# Reading a nanobody's interface with YhbY

An arginine near the end of a helix is the landmark of this site on YhbY, an RNA-binding protein of ribosome assembly from Bacillota. The same helix displays small alanines, while nearby loops offer hydrophobic side chains and exposed backbone.

Target sequence: MTSKQRAYLKGLAMTMEPVLQIGKSSVTPELTSAVAEALEARELIKLGVLKNCIDGANELAAVLAERTHSQVVQVIGKKIVLYKPAREEKNQKIVLPR

Starting nanobody: EVQLVESGGGVVQPGGSLRLSCAASGFTISSAFMYWYRQAAGIERELIASILGKGVTYYVDSVKGRFTISRDNSENTMYLQMNSLRAEDTGLYYCAADDLSDFPGGPNYWGQGTLVTVSS

Computed backbone of the complex, before any changes:
Amino acid sequence: MTSKQRAYLKGLAMTMEPVLQIGKSSVTPELTSAVAEALEARELIKLGVLKNCIDGANELAAVLAERTHSQVVQVIGKKIVLYKPAREEKNQKIVLPR
Amino acid sequence: EVQLVESGGGVVQPGGSLRLSCAASGFTISSAFMYWYRQAAGIERELIASILGKGVTYYVDSVKGRFTISRDNSENTMYLQMNSLRAEDTGLYYCAADDLSDFPGGPNYWGQGTLVTVSS
């Protein structure tokens, strides 16, 4: 992902609401499955990190990106933005700049 | 016109149960992302449960094991089964939907809310 592409995705994500909230259970198989499903449907998603989660948002983002084969677009405070192009053609809506 | 109408709220004693309904019209819920939020007085709305397009569910820790989100596609209705209710569950409960038709993501439709009061 180029710097231009990352900036484009950050702009798209600015007004998004979190699709999931990560709590004290941290990264579980259930969370990983939900994130993977959300990425396939939306390609670009935002996650929230609740106060009771002891893991840092950067650490959580790295683990989730690895397990879902997605890319970390942004981590700001308690918000994580992930990107993964959808496999199904009907869900492919984001066109990255060249 | 899309509408989400919540029902099933009420007053219940601690340890009790309620089932909330969110009846949808104007779109089909079967592949949408559907959500339950709650709002206690003086606090920002909190996302508590999600059901994603292929039926994957996710809950915040404070309700996991006590609340169950589900949907009945034949009735075009989402539910929240709330068991083992506590005083801190008191609040206005909203359903919300992202029908995946628009970008950026997040709920495009909101219900009016249904009040749940847990008190002795």

All structures and outcomes here are computed, and none has been measured. Numbering runs sequentially along each chain, without an antibody scheme. Substitutions are always in the binder, and each mutant is built from and compared with the reference, the best design so far.

## CDR3 and CDR2 along the helix

What verdict would you give Asp98→Tyr/Phe103→Val? Asp98 forms a salt bridge with target Arg42, and Phe103 rests against target Leu12 and Ile94.

Result: Strongly unfavourable; predicted binding goes far down. No reliable pose emerges. Losing the charge pair or shrinking the hydrophobic side chain could each be responsible.

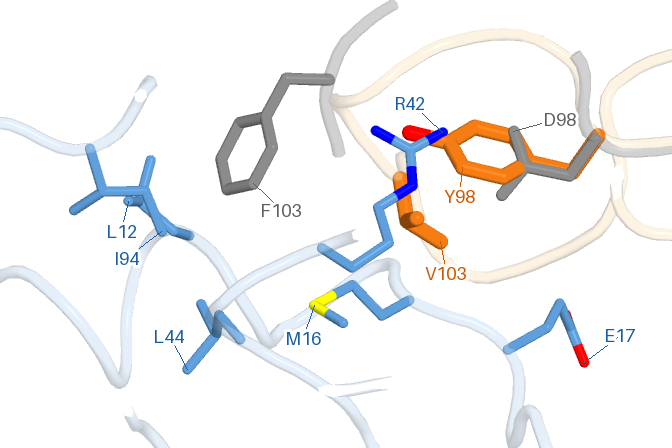
Asp98→Tyr/Phe103→Val laid onto the reference pose, with old side chains gray, new ones orange and target residues, including Leu12, Arg42 and Ile94, blue. Only one of the repeated predictions is pictured each time, with dashes for its possible hydrogen bonds; the text follows the consensus of the predictions, so the two can differ.

Can Tyr58→Ala be regarded as beneficial? In CDR2, Tyr58 lies against target Leu20, Gln21 and Leu31 and hydrogen-bonds to the Gln21 backbone.

Result: No, it is predicted to be detrimental. Ala58 only grazes target Leu20, and binder Asp61 loses its hydrogen bond to target Ser25. A methyl group probably cannot cover the leucines as the ring does.

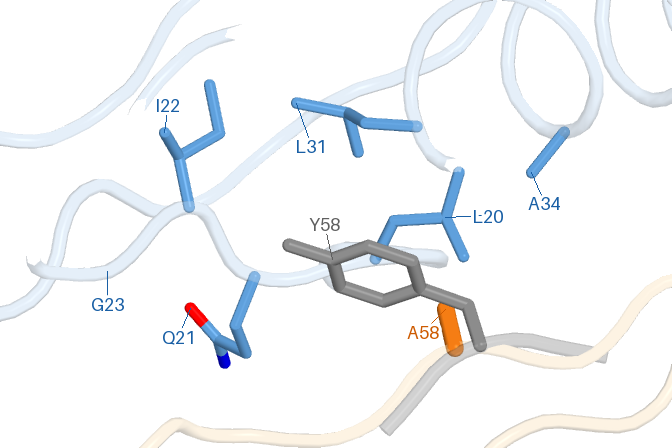
Tyr58→Ala beside target Leu20, Gln21 and Leu31.

Does Gly105→Asn/Pro107→Glu cost us anything? In CDR3, Gly105 brushes target Met16, Glu17 and Arg42, while Pro107 sits against Glu17.

Result: No, it gains predicted binding and becomes the reference. Neither new residue keeps a steady target contact. However, binder Phe33 and Phe103 now reach target Arg42, and Phe103 also meets target Met16, while binder Lys54 and Tyr58 give up hydrogen bonds. The benefit may be indirect, through the way the loop settles.

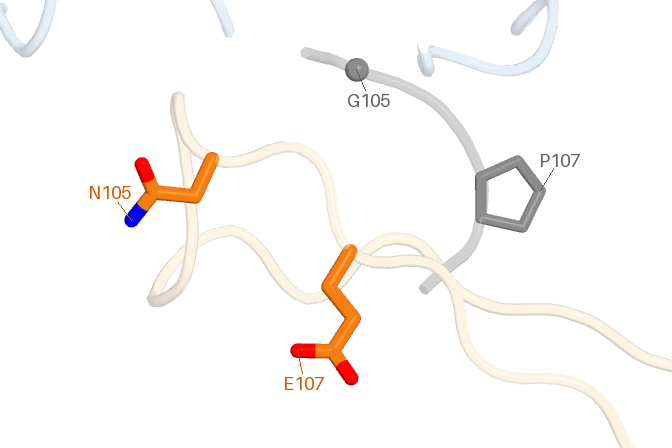
Gly105→Asn/Pro107→Glu with the old binder laid onto the new pose and no target residue near enough to draw.

How would you judge Asp98→Glu? Asp98 both leans on target Arg42 and pairs with its charge.

Result: Neutral; predicted binding is about flat, and the reference stays. Glu98 keeps the packing and the salt bridge, suggesting that the flexible arginine accommodates either length of acid.

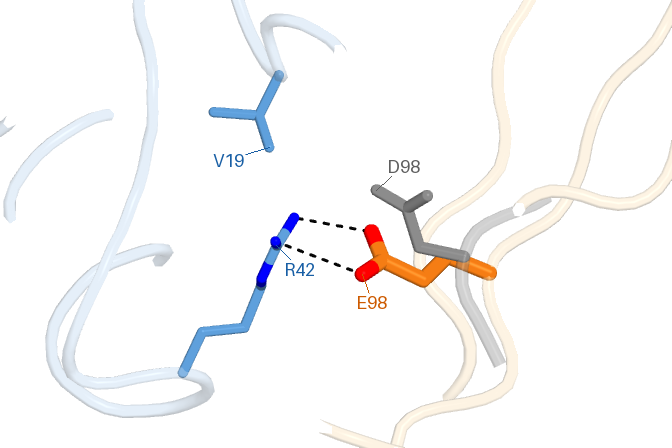
Asp98→Glu with target Val19 and Arg42.

Is Ser50→Asp/Leu52→Val beneficial for engaging the target? In CDR2, Ser50 hydrogen-bonds to the backbone of target Val19, and Leu52 covers target Ala34.

Result: No, it is highly detrimental in the prediction. The binder cannot be placed with confidence. Aspartate may bury a charge where a hydroxyl fitted, and valine may fall short of the helix, but their effects cannot be separated.

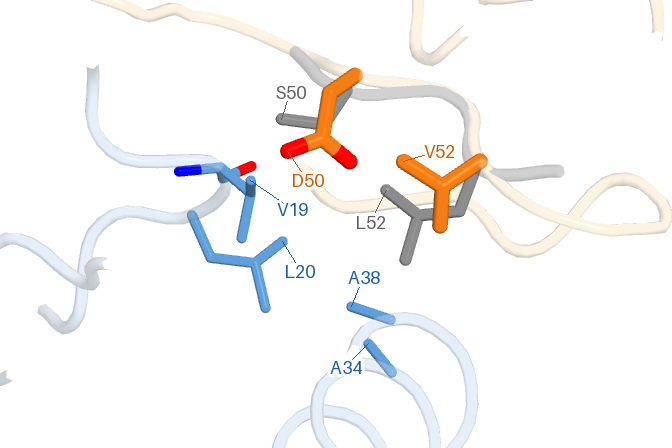
Ser50→Asp/Leu52→Val laid onto the reference pose, near target Val19, Ala34 and Ala38.

Does Glu107→Pro cost us anything? Glu107 has no lasting target contact, and this restores the starting residue while keeping Asn105.

Result: Yes, a great deal of predicted binding is lost. Pro107 touches target Glu17 again and the CDR2 hydrogen bonds return, but binder Phe33 loses target Val19 and Arg42, and binder Phe103 loses target Met16. With Asn105 present, then, position 107 matters. Proline's rigid ring may hold CDR3 in a shape less suited to aromatic packing.

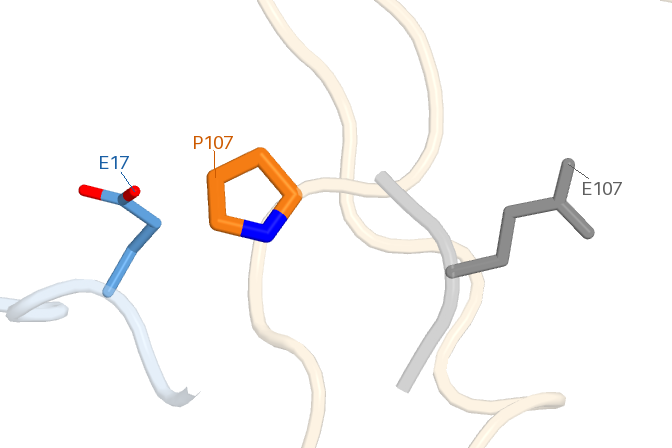
Glu107→Pro beside target Glu17, with the old binder laid onto the new pose.

## The leucine patch and the arginine's surroundings

What is your verdict on Leu52→Met/Tyr58→Asp? Leu52 contacts target Ala34, and Tyr58 now spans target Leu20, Glu30, Leu31 and Ala34.

Result: Unfavourable; computed binding drops sharply. No dependable pose is found. An aspartate would plausibly be ill suited to a leucine patch bordered by target Glu30, although the methionine may contribute too.

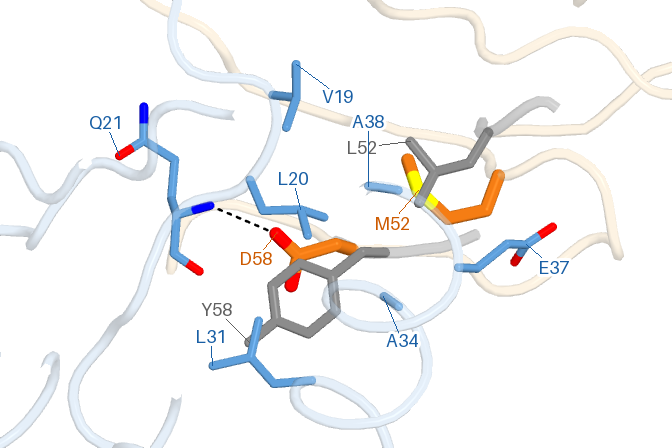
Leu52→Met/Tyr58→Asp among target Leu20, Leu31, Ala34 and Ala38.

Can Asp98→Trp be counted as beneficial? Asp98 is the salt-bridge partner of target Arg42.

Result: No, it is predicted to be severely detrimental. The modelled complex has no trustworthy arrangement. Tryptophan can stack on arginine in principle, but with glutamate tolerated here, the likely problem is lost charge, added bulk or both.

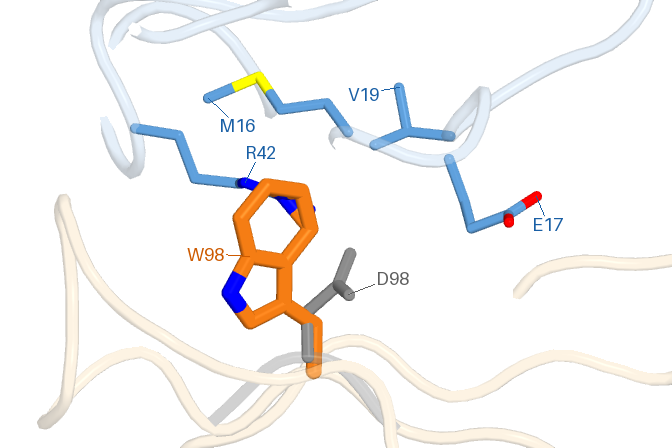
Asp98→Trp with target Met16, Glu17, Val19 and Arg42.

Is there a price for Ser50→Trp/Phe103→Tyr? Ser50 bonds to the backbone of target Val19, while Phe103 nestles among target Met16, Arg42, Lys93 and Ile94.

Result: Yes, the predicted loss of binding is large. The binder's placement is uncertain. Tryptophan probably crowds the serine's space, so we cannot tell whether the added hydroxyl at 103 does any harm.

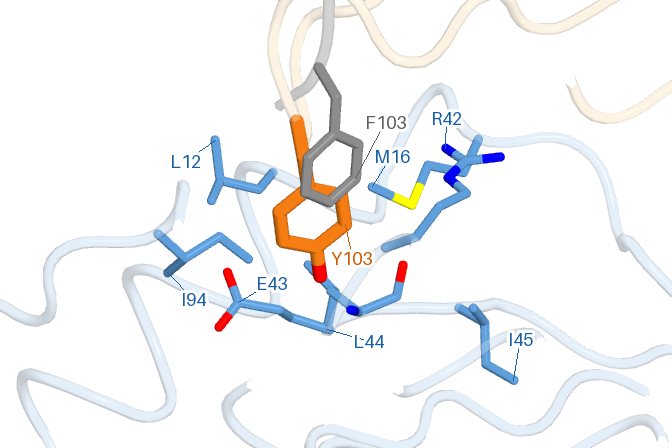
Phe103→Tyr laid onto the reference pose, near target Leu12, Met16, Arg42 and Ile94.

What verdict does Tyr58→Leu deserve? The tyrosine covers target Leu20, Glu30, Leu31 and Ala34.

Result: Very unfavourable; modelled binding falls steeply. Leu58 retains target Leu20 and Ala34 but misses Glu30 and Leu31. Binder Phe33 and Phe103 also lose some packing, and new hydrogen bonds elsewhere do not compensate. Hydrophobicity alone seems insufficient without the reach of the ring.

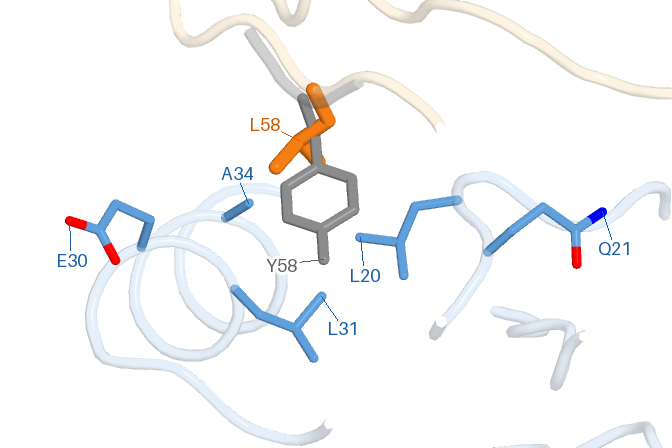
Tyr58→Leu facing target Leu20, Glu30, Leu31 and Ala34.

## CDR1 and the start of CDR3

Can Thr28→Ala/Asp98→Glu be regarded as beneficial? Thr28, in CDR1, makes no steady target contact, and Asp98 pairs with target Arg42.

Result: Yes, it is predicted to be beneficial, and both substitutions enter the reference. Glu98 keeps the salt bridge, while Ala28 finds no regular partner. Since Asp98→Glu alone is neutral, the gain appears to need Ala28, by itself or together with Glu98. The contacts do not explain why.

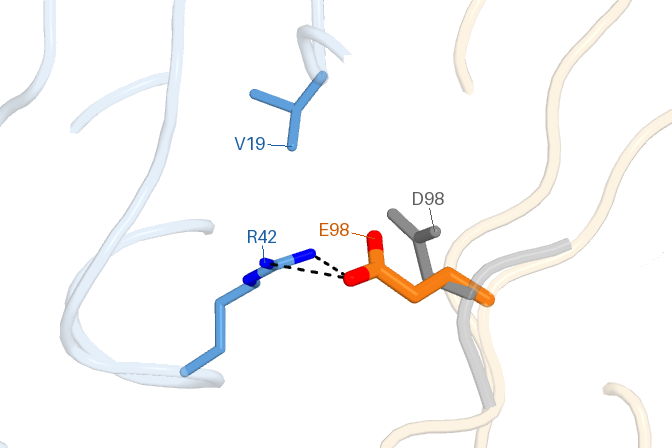
Asp98→Glu beside target Val19 and Arg42.

Does Tyr35→Met/Leu100→Ile cost us any binding? Tyr35 presses against target Val19, and Leu100 against target Arg42.

Result: Yes, predicted binding suffers heavily. Met35 still meets target Val19, but Ile100 leaves the arginine and only skims target Ala41. New contacts from binder framework residues Tyr37 and Leu47 do not rescue it. Isoleucine's branching near the backbone, the missing ring at 35, or both may spoil the fit.

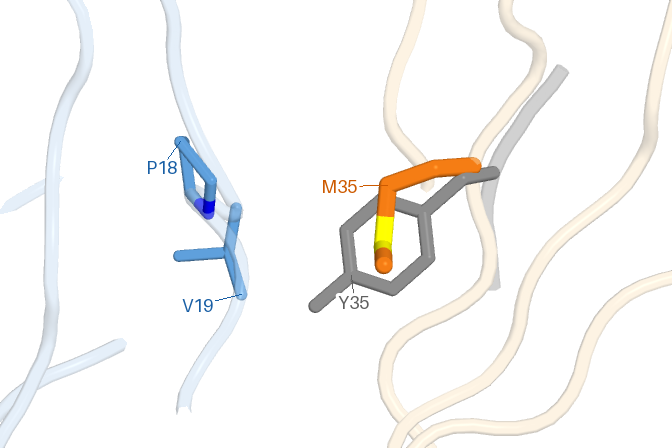
Tyr35→Met next to target Pro18 and Val19.

## CDR2 and the far end of CDR3

How would you rate Leu52→Ala/Asn108→Glu? Leu52 rests on target Ala34, and Asn108 on target Glu17.

Result: Unfavourable; expected binding goes far down. No convincing pose results. Alanine may leave a gap against the helix, and Glu108 may repel target Glu17, though neither is tested alone.

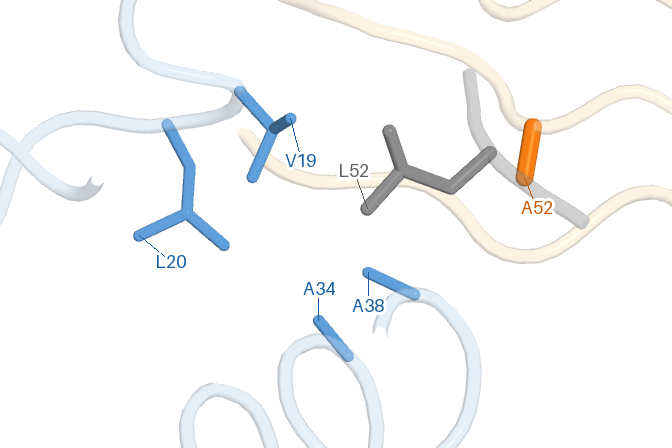
Leu52→Ala laid onto the reference pose, near target Val19, Ala34 and Ala38.

Would you call Tyr58→Ser/Asn108→Ser beneficial? Tyr58 occupies the patch around target Leu20 and Leu31, while Asn108 touches target Glu17.

Result: No, it is computed to be strongly detrimental. The prediction settles on no clear pose. Losing the ring is a likely cause, given the other mutants at 58, but Ser108 may share the blame.

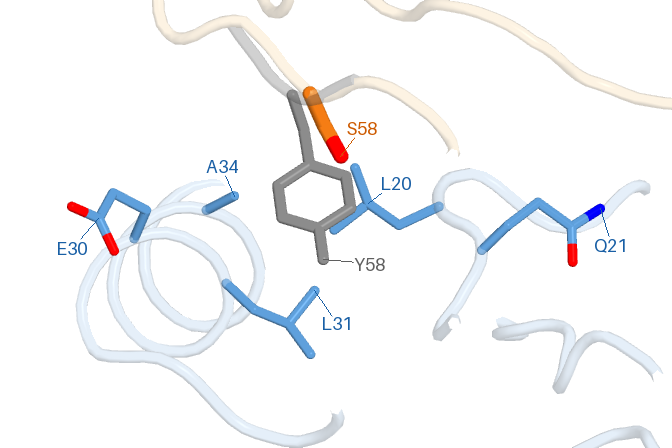
Tyr58→Ser with target Leu20, Glu30, Leu31 and Ala34.

## CDR3 and the target's C-terminal loop

Does Ser101→Arg cost us anything? Ser101 sits in CDR3 without a consistent target contact.

Result: No, predicted binding improves, and Arg101 joins the reference. It makes only glancing contact with target Lys93, another positive residue, so the contacts offer no clear explanation.

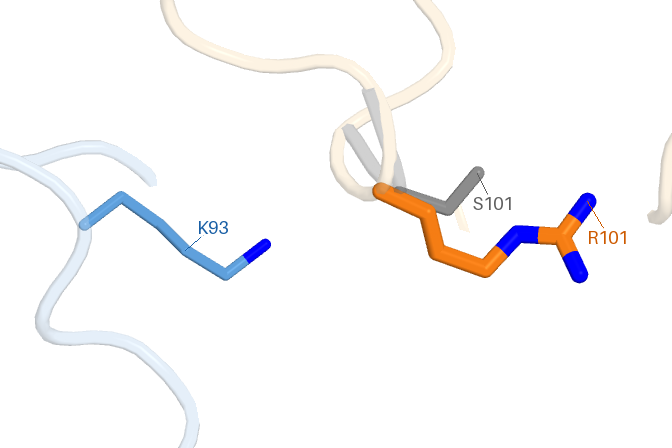
Ser101→Arg near target Lys93.

What verdict would you give Leu100→Trp/Phe103→Gln? Leu100 lies on target Arg42 and hydrogen-bonds through its backbone to target Lys93. Phe103 contacts both, along with target Met16 and Ile94.

Result: Unfavourable; predicted binding falls by a wide margin. Trp100 touches target Arg42 and Lys93 but lacks the backbone bond, and Gln103 has no stable contact. Vacating the phenylalanine's largely hydrophobic site is a plausible cause, though tryptophan's bulk may also matter.

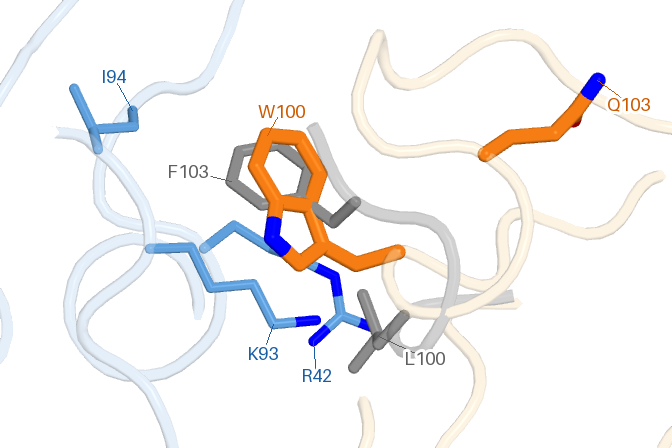
Leu100→Trp/Phe103→Gln with target Arg42, Lys93 and Ile94, the old binder laid onto the new pose.

## The whole interface

The best design carries Thr28→Ala/Asp98→Glu/Ser101→Arg/Gly105→Asn/Pro107→Glu. It is predicted to bind far better than the starting nanobody, with a confidently modelled interface.

Final sequence: EVQLVESGGGVVQPGGSLRLSCAASGFAISSAFMYWYRQAAGIERELIASILGKGVTYYVDSVKGRFTISRDNSENTMYLQMNSLRAEDTGLYYCAAEDLRDFPNGENYWGQGTLVTVSS

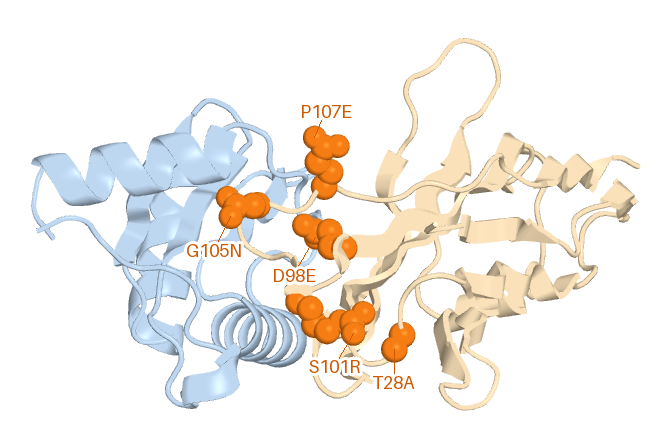
The final complex, with the target pale blue, the binder pale orange and side chains that differ from the start as orange spheres.

So what does YhbY want from a binder? The predictions favour an acid at binder position 98 to pair with target Arg42, and tyrosine at 58 to span target Leu20, Glu30, Leu31 and Ala34. Single substitutions support both preferences.

On the weaker evidence of paired substitutions, they favour keeping binder Phe103 among target Met16, Arg42, Lys93 and Ile94, and binder Leu100 against the arginine. The same goes for the binder's small Ser50 and aromatic Tyr35 at target Val19, and its Leu52 over target Ala34. Binder Phe33 and Asp61 also make contacts but are untested.

The predictions also prefer binder Glu107 alongside Asn105, Ala28 alongside Glu98, and Arg101, although direct contacts explain little of these gains. They argue against proline at 107, bulky aromatics at 98, smaller side chains at 58 and, more tentatively, charge or bulk at 50 and loss of the ring at 103. Here, extra hydrogen bonds are not predicted to make up for lost aromatic packing.